Nanobody swaps against Vibrio CO weal-nitrogenase

The target was CO weal-nitrogenase from Vibrio, possibly a single domain of it: MGSVDYRTSSLFEKNEYQDRDKEQNEEMLDRIISHIDKGGANAFWEQFKQKAEQMRANQGHIPDAQYLLHSNVYYIRDFLEAHNDQQGLDLLDKLESDCF

The starting nanobody, numbered sequentially along the chain, was: DVQLVESGGGLVQPGGSLRLSCAASGDTSGINHMGWYRQAPGKQRELVATIFDDGGTYYADSVKGRFTISRDNAKNTVYLQMNSLRPEDTAVYYCNAVGFLDPGDQYDYWGQGTLVTVSS

A model of the two together, with the target as the first chain:
């Protein structure tokens, strides 16, 4: 098909872009929670997990994963480094570039 | 301690504009981000916009494209430019600042709020 309705095409592209970013932020959040669940949690990470659970239940004031991650990005980087999680660090770099 | 003072609220017609200001004073060196929340009668307080120390911004979907957050570091002041206002934007708008004490302690400061009414 050589021609596409730009109004529909723009809408579809925007939705796919937003869904991909949302999925990647949720993937990072799941990765962090996985580390927390394996042990070594402290008061900060226990509170972080509670905030994530509240956010996913549409409770509290945190609107989505991107906001939660961006608000804590320095702690998250240190946490991933302490766990030697290079794949997590690569994803965080991508999120900082694309979303943050 | 940090003190936050909002200004700029008022009554405006649908489609109009307002600019809110939040001046921060005191020990502002530890602030990670500042932003705006709003609360309409009978509703929960909701995030509107945030500006982070790295210059990044976040907007609620309901205000994207209409509201712009910005910061003047020399004045320790955050602004919310609100354009194309709608009746559903009617709320008390609160300035918020969040800072670090250490990895286990984040703290919030809140202003007293400024009323925005969008009505014919």
């Amino acid at each position: 098909m050589g021609s596409v309705d730009y109004r529909t095409s723009s809408l579809f592209e925007k939705n796919e872009y937003q869904d991909r970013d949302k999925e990647q932020n949720e993937e990072m959040l799941d990765r962090i929670i996985s580390h927390i669940d394996k042990g070594g949690a402290n008061a900060f990470w226990e509170q972080f997990k509670q905030k994530a659970e509240q956010m996913r239940a549409n409770q509290g004031h945190i609107p989505d994963a991107q906001y939660l991650l961006h608000s804590n990005v320095y702690y998250i980087r240190d946490f991933l480094e302490a766990h030697n999680d290079q794949q997590g660090l690569d994803l965080l770099d991508k999120l900082e570039s694309d979303c943050f | 301690d940090v003190q936050l003072v909002e200004s700029g609220g008022g009554l405006v017609q649908p489609g109009g504009s307002l600019r809110l200001s939040c001046a921060a004073s005191g020990d502002t060196s530890g602030i990670n981000h500042m932003g705006w929340y709003r609360q309409a009668p009978g509703k929960q307080r909701e995030l509107v916009a945030t500006i982070f120390d790295d210059g990044g911004t976040y907007y609620a979907d309901s205000v994207k494209g209409r509201f712009t957050i910005s910061r003047d570091n020399a004045k320790n002041t955050v602004y919310l430019q609100m354009n194309s206002l709608r009746p559903e934007d009617t709320a008390v708008y609160y300035c918020n600042a969040v800072g670090f004490l250490d990895p286990g302690d984040q703290y919030d400061y809140w202003g007293q709020g400024t009323l925005v009414t969008v009505s014919s």

The complexes below were modeled rather than measured, and every binding outcome is a prediction drawn from them.

Trial 1. The swap T50I changed a CDR2 threonine of the binder that rested against Y67, on a target helix. As a result, predicted affinity dropped sharply from the baseline, which at this point was the starting design. The variant could not be placed reliably on the target. Isoleucine keeps threonine's branching but loses the hydroxyl and adds bulk, and either might have been unwelcome beside the ring.

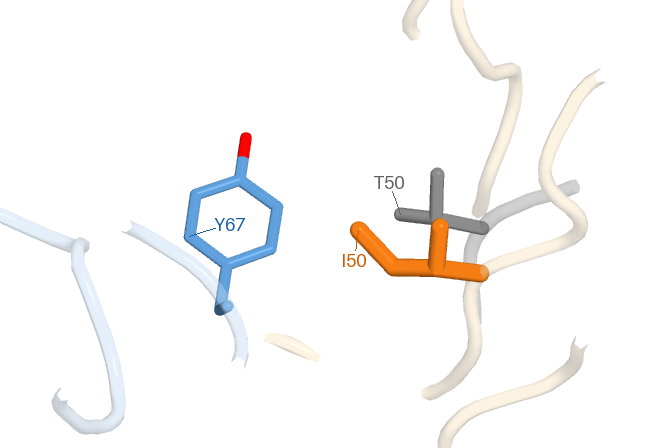
T50I beside target Y67, with the old side chain in gray, the new one in orange and target residues in blue. The close-ups each come from a single predicted structure, whose polar contacts are dashed; only those that persist from model to model count as bonds in the text.

Trial 2. T50L replaced the same threonine next to target Y67 with leucine, which branches farther from the backbone. Predicted affinity following this swap turned out far lower, and the binding mode was uncertain. Two differently shaped hydrophobic residues had now fared alike, suggesting that the position needed something small, polar or both.

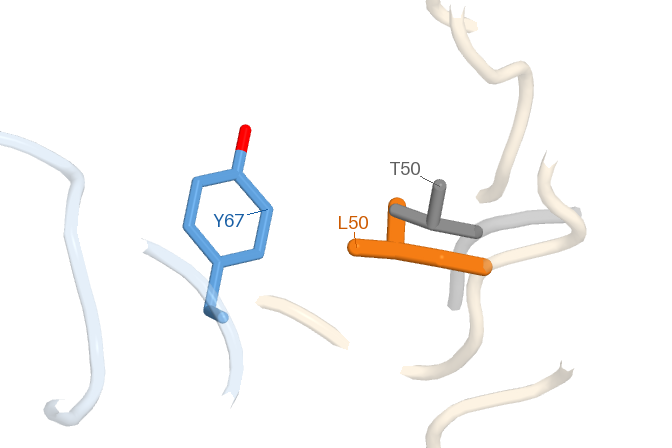
T50L next to target Y67.

Trial 3. Y58H and D102F went in together. In CDR2, binder Y58 lay against target P63, D64 and Y67 and hydrogen-bonded to D64, while D102 in CDR3 only grazed target Y75. With both in place, the modeled binder appeared to underperform the baseline, and no dependable pose emerged. The shorter histidine may have fallen short of D64, but the effects of the two swaps could not be separated.

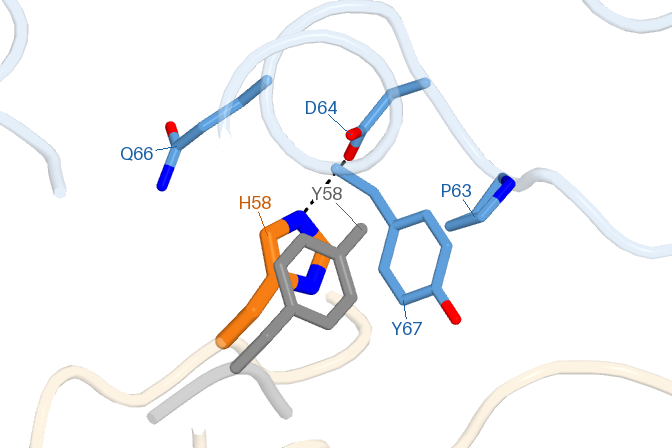
Y58H with target P63, D64, Q66 and Y67.

Trial 4. D54R reversed the charge of a binder CDR2 aspartate that hydrogen-bonded to target H70. In our computational screen, it was predicted to weaken binding greatly, and the variant's position was unresolved. Aspartate is a short hydrogen-bond acceptor, whereas arginine is a long, positive donor, probably a poor partner for this histidine.

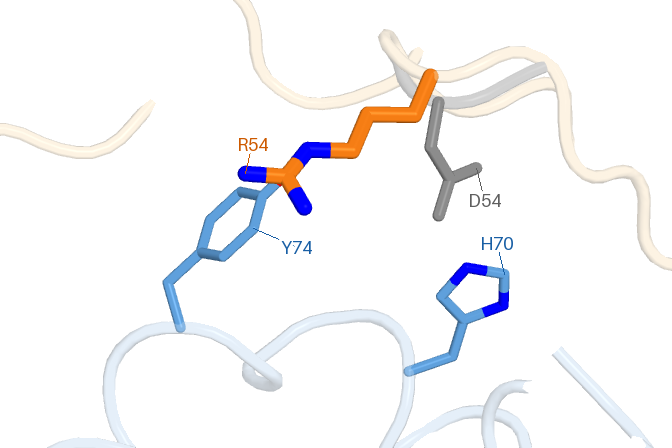
D54R laid onto the baseline pose, near target H70 and Y74.

Trial 5. F100Y and D102Y put two tyrosines into the binder's CDR3, where F100 had leaned on target Y75 and D102 had only brushed it. Predicted affinity roughly held, and the baseline was kept. Y100 still met Y75 and added a hydrogen bond to the backbone of target S71, while Y102 bonded to Y75 through its own backbone. The new bonds may only have repaid the cost of taking polar groups out of water.

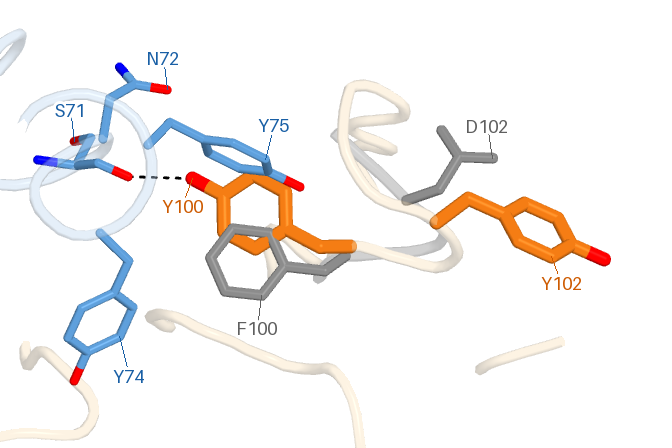
F100Y and D102Y with target S71, N72, Y74 and Y75.

Trial 6. Q106H changed a binder CDR3 glutamine in marginal contact with target F44, K51 and N72. Computed affinity following the swap turned out lower, with no trustworthy pose. Such light contacts did not explain the loss, though a stiff ring may have fit less readily than a flexible amide.

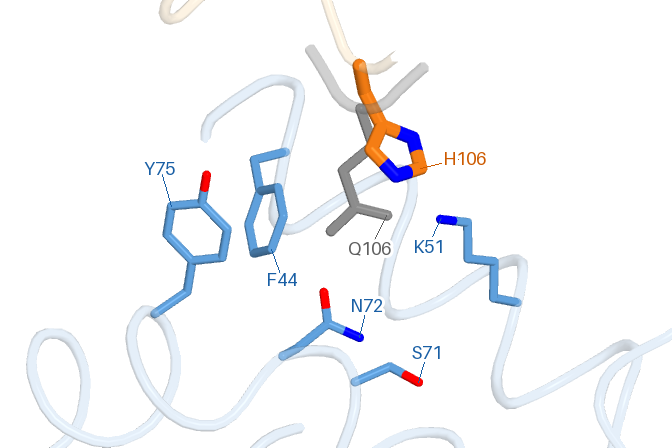
Q106H laid onto the baseline pose, near target F44, K51, S71, N72 and Y75.

Trial 7. G56D added a charged side chain at a binder CDR2 glycine that just skimmed target H70. With it in place, the binder was predicted to underperform the baseline badly and had no clear placement. The CDR2 turn may have needed backbone angles that favor glycine, or the new carboxylate may have repelled the binder's own D54.

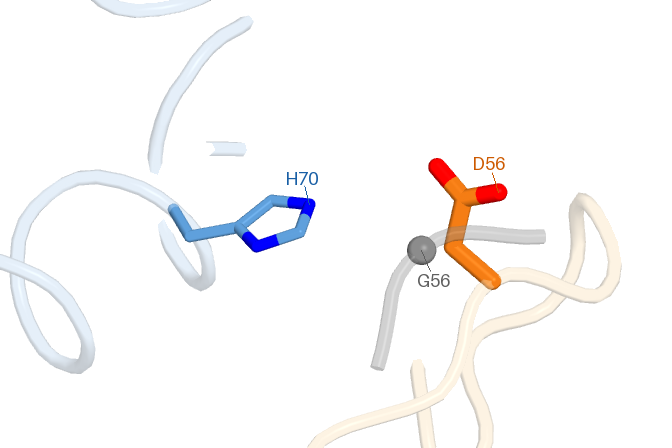
G56D near target H70.

Trial 8. D54P put proline in place of the binder aspartate that bonded to target H70. The screen predicted much weaker binding and gave no reliable complex. Proline's side chain cannot hydrogen-bond, and its ring restricts the backbone, so it could have both removed the link and distorted the loop.

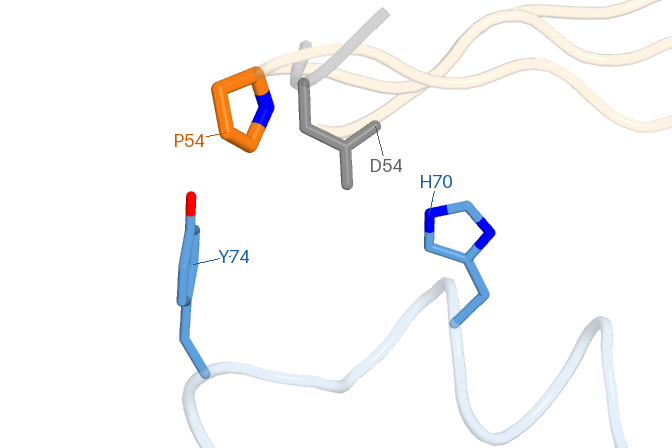
D54P with target H70 and Y74.

Trial 9. F100N exchanged the binder's aromatic ring against target Y75 for a small amide. Predicted affinity held about level, so the baseline stayed. N100 remained against Y75 and also hydrogen-bonded to it. Apparently this position did not require a ring, and a polar bond could make up for lost surface.

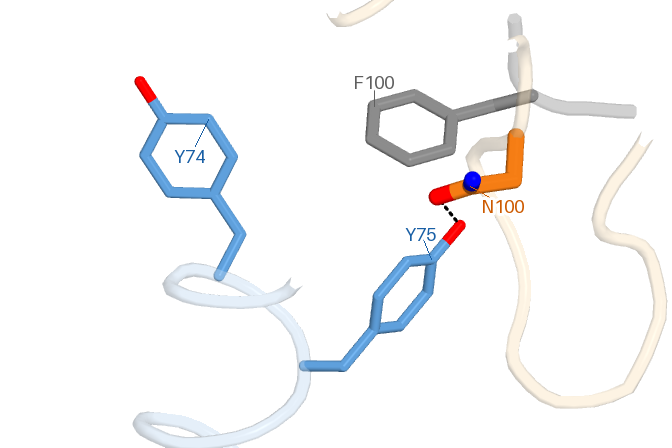
F100N with target Y74 and Y75.

Trial 10. D54N kept the size of the binder's partner for target H70 but removed its charge. Modeled affinity following this swap turned out lower, and the pose was in doubt. Since asparagine closely mimics aspartate's shape and can still hydrogen-bond, the carboxylate itself seemed to matter.

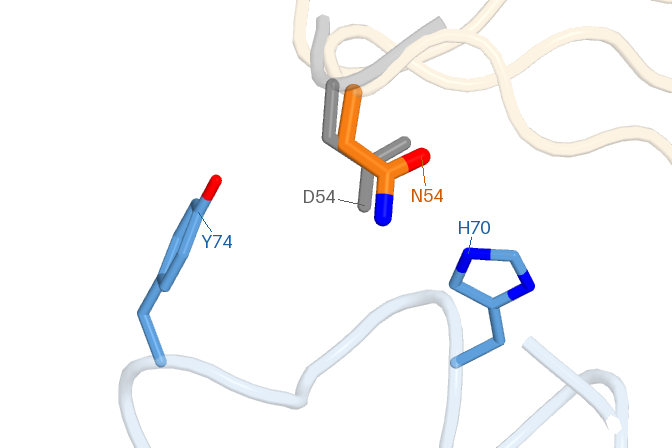
D54N with target H70 and Y74.

Trial 11. D54E kept the charge of the binder residue bonded to target H70 and lengthened it by one methylene. With glutamate in place, the modeled binder appeared to underperform the baseline and lacked a settled pose. Charge alone was evidently not enough, perhaps because the longer arm put the carboxylate in the wrong place.

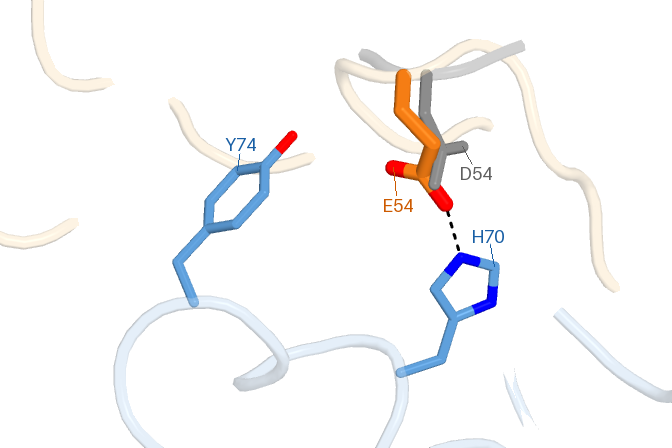
D54E with target H70 and Y74.

Trial 12. P103E replaced a binder CDR3 proline that sat against target Y75. In our screen, it was predicted to strengthen binding, and this variant became the baseline. E103 made no lasting contact with the target, so the contacts did not explain the gain. Removing proline might have let CDR3 take a more suitable shape.

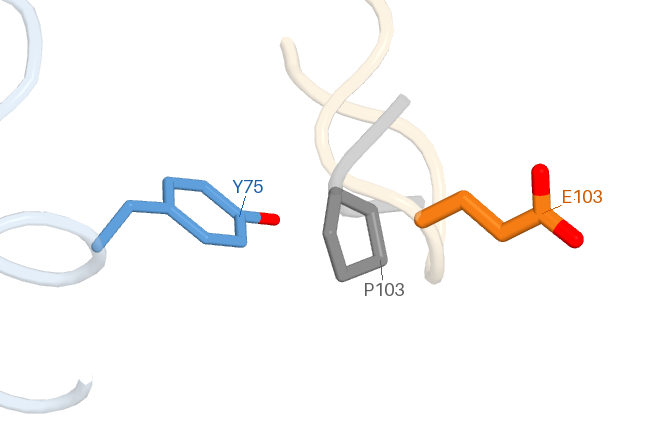
P103E near target Y75.

Trial 13. F52L changed the binder CDR2 phenylalanine that lay across Y67, H70 and S71 on the target helix. As a result, predicted affinity fell steeply from the new baseline, and the variant could not be positioned with any certainty. Leucine is also hydrophobic, but it probably could not cover that patch as a broad, flat ring did.

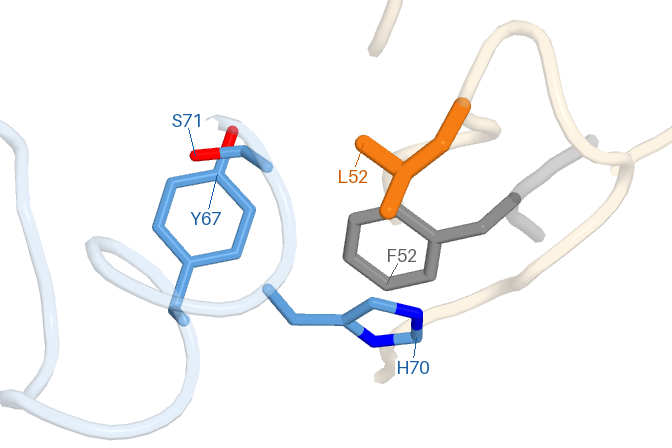
F52L with target Y67, H70 and S71.

Trial 14. D54Q put a longer, neutral amide at the binder position that bonded to target H70. Predicted affinity following the swap turned out far lower, without a credible pose. Asparagine and glutamate had each kept one of aspartate's features, length or charge, and lost less. Glutamine, like arginine, kept neither, which suggested that both counted.

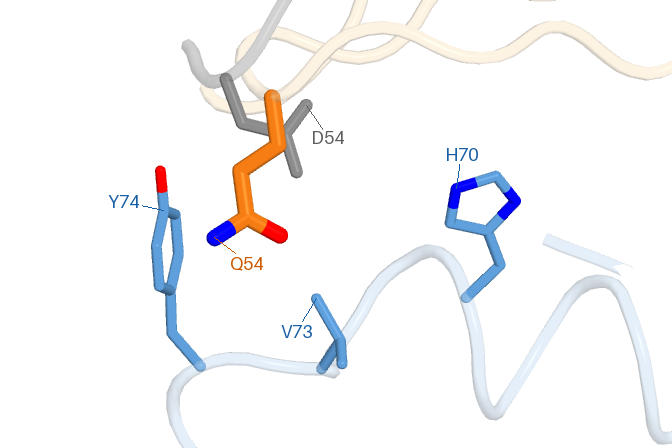
D54Q with target H70, V73 and Y74.

Trial 15. Y58F removed just the hydroxyl from the binder tyrosine that touched target P63, D64 and Y67 and bonded to D64. With phenylalanine in place, the binder was predicted to fall far short of the baseline, and its placement was unreliable. Because the ring remained, the lost hydrogen bond to D64 was the likeliest cause, consistent with the earlier pair containing Y58H.

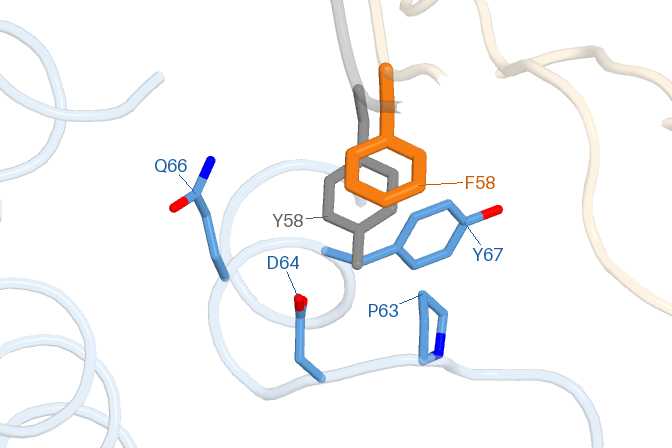
Y58F with target P63, D64, Q66 and Y67.

Trial 16. F52R put arginine where the binder's ring met target Y67, H70 and S71. The screen predicted a large loss of binding and found no convincing pose. Arginine can stack on aromatic rings, but its flexibility and charge probably made it a poor substitute here. As with leucine, the phenyl face was gone.

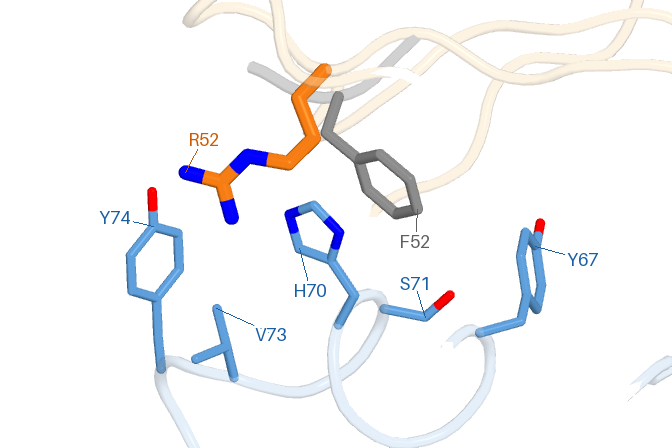
F52R laid onto the baseline pose, with target Y67, H70, S71, V73 and Y74.

Trial 17. F100M and D105E were combined in the binder's CDR3, where F100 rested on target Y75 and D105 had no consistent partner. As a result of the pair, predicted affinity rose sharply, and both were carried into the baseline alongside P103E. M100 reached target F44 as well as Y75, and E105 lay against target A43 and Q47. Binder Q106 also settled against F44 and bonded through its backbone to Q47. Elsewhere, binder T50 gained a hydrogen bond to target Y67, while binder H33 lost contact with target S71. Flexible methionine and longer glutamate may have helped CDR3 engage the helix bearing F44, but neither was tested alone, so the credit belonged to the pair.

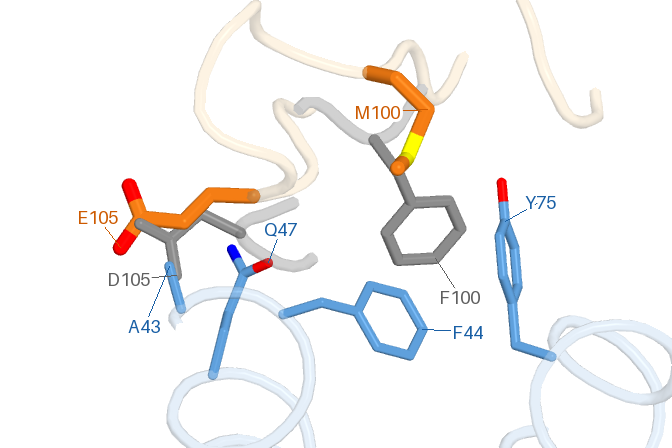
F100M and D105E, with the old binder laid onto the new pose, near target A43, F44, Q47 and Y75.

Trial 18. N32Q lengthened a binder CDR1 asparagine that had only fringe contact with target S71 and Y75. Predicted affinity following the swap turned out higher, and it joined the baseline. Q32 both lay against Y75 and hydrogen-bonded to it. The extra methylene probably brought the same amide chemistry within reach.

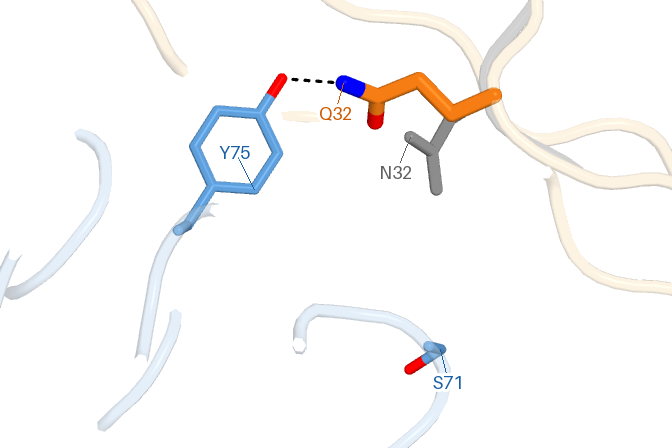
N32Q with target S71 and Y75.

Trial 19. F52V put a small, branched side chain in place of the binder ring spanning target Y67, H70 and S71. With valine there, the modeled binder appeared to underperform the baseline by a wide margin and had no well-defined pose. Together with leucine and arginine, this pointed to a need for the ring's size and flatness.

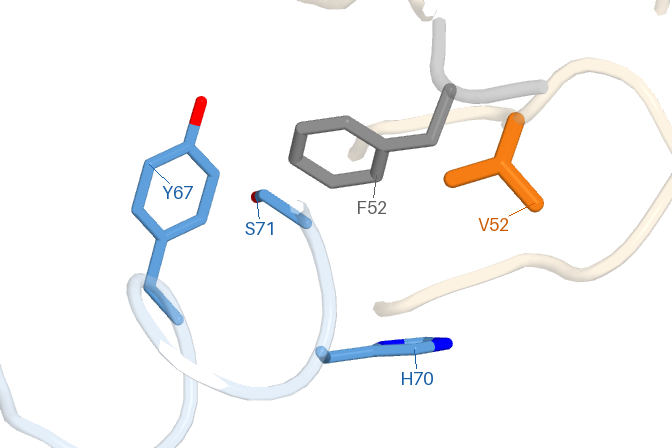
F52V with target Y67, H70 and S71.

The best design overall was the one from trial 18, carrying N32Q, F100M, P103E and D105E. It had a confidently modeled interface and was predicted to bind far better than the start.

Its sequence was: DVQLVESGGGLVQPGGSLRLSCAASGDTSGIQHMGWYRQAPGKQRELVATIFDDGGTYYADSVKGRFTISRDNAKNTVYLQMNSLRPEDTAVYYCNAVGMLDEGEQYDYWGQGTLVTVSS

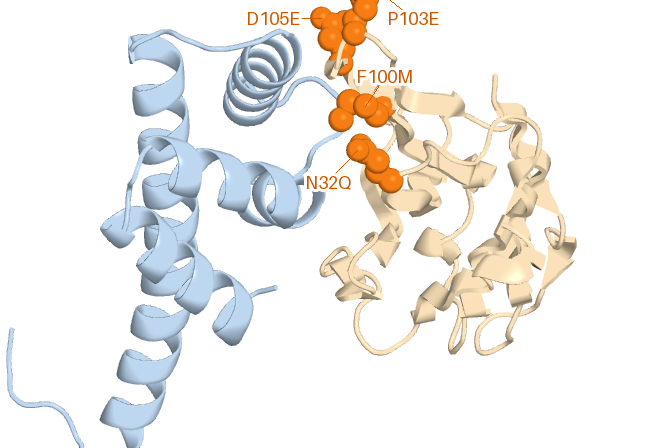
The final complex, with the target in pale blue, the binder in pale orange and the side chains that differ from the start as orange spheres.

For this target, the predictions favored leaving the binder's CDR2 intact. That meant a small hydroxyl-bearing T50 at target Y67, an aromatic F52 across Y67, H70 and S71, a short acidic D54 for H70, glycine at 56, and Y58 with its hydroxyl available to D64. Binder framework residues completed this side, with Y37 and W110 at target H61 and L47 at P63 and Y67, though none was varied.

The predicted gains came from CDR1 and CDR3, mostly with longer, flexible side chains. Binder Q32 reached target Y75, and the jointly introduced M100 and E105 met F44 and Y75, and A43 and Q47, respectively. Glutamate was favored over proline at 103 despite having no persistent contact. Binder Q106 was worth keeping, since in the final model it touched target F44 and hydrogen-bonded to Q47, K51 and N72.

The predictions argued against bulkier hydrophobics at binder position 50, losing the ring at 52, altering length or charge at 54, aspartate at 56, dropping the hydroxyl at 58 and histidine at 106. Extra hydrogen bonds from position 100 brought no clear benefit.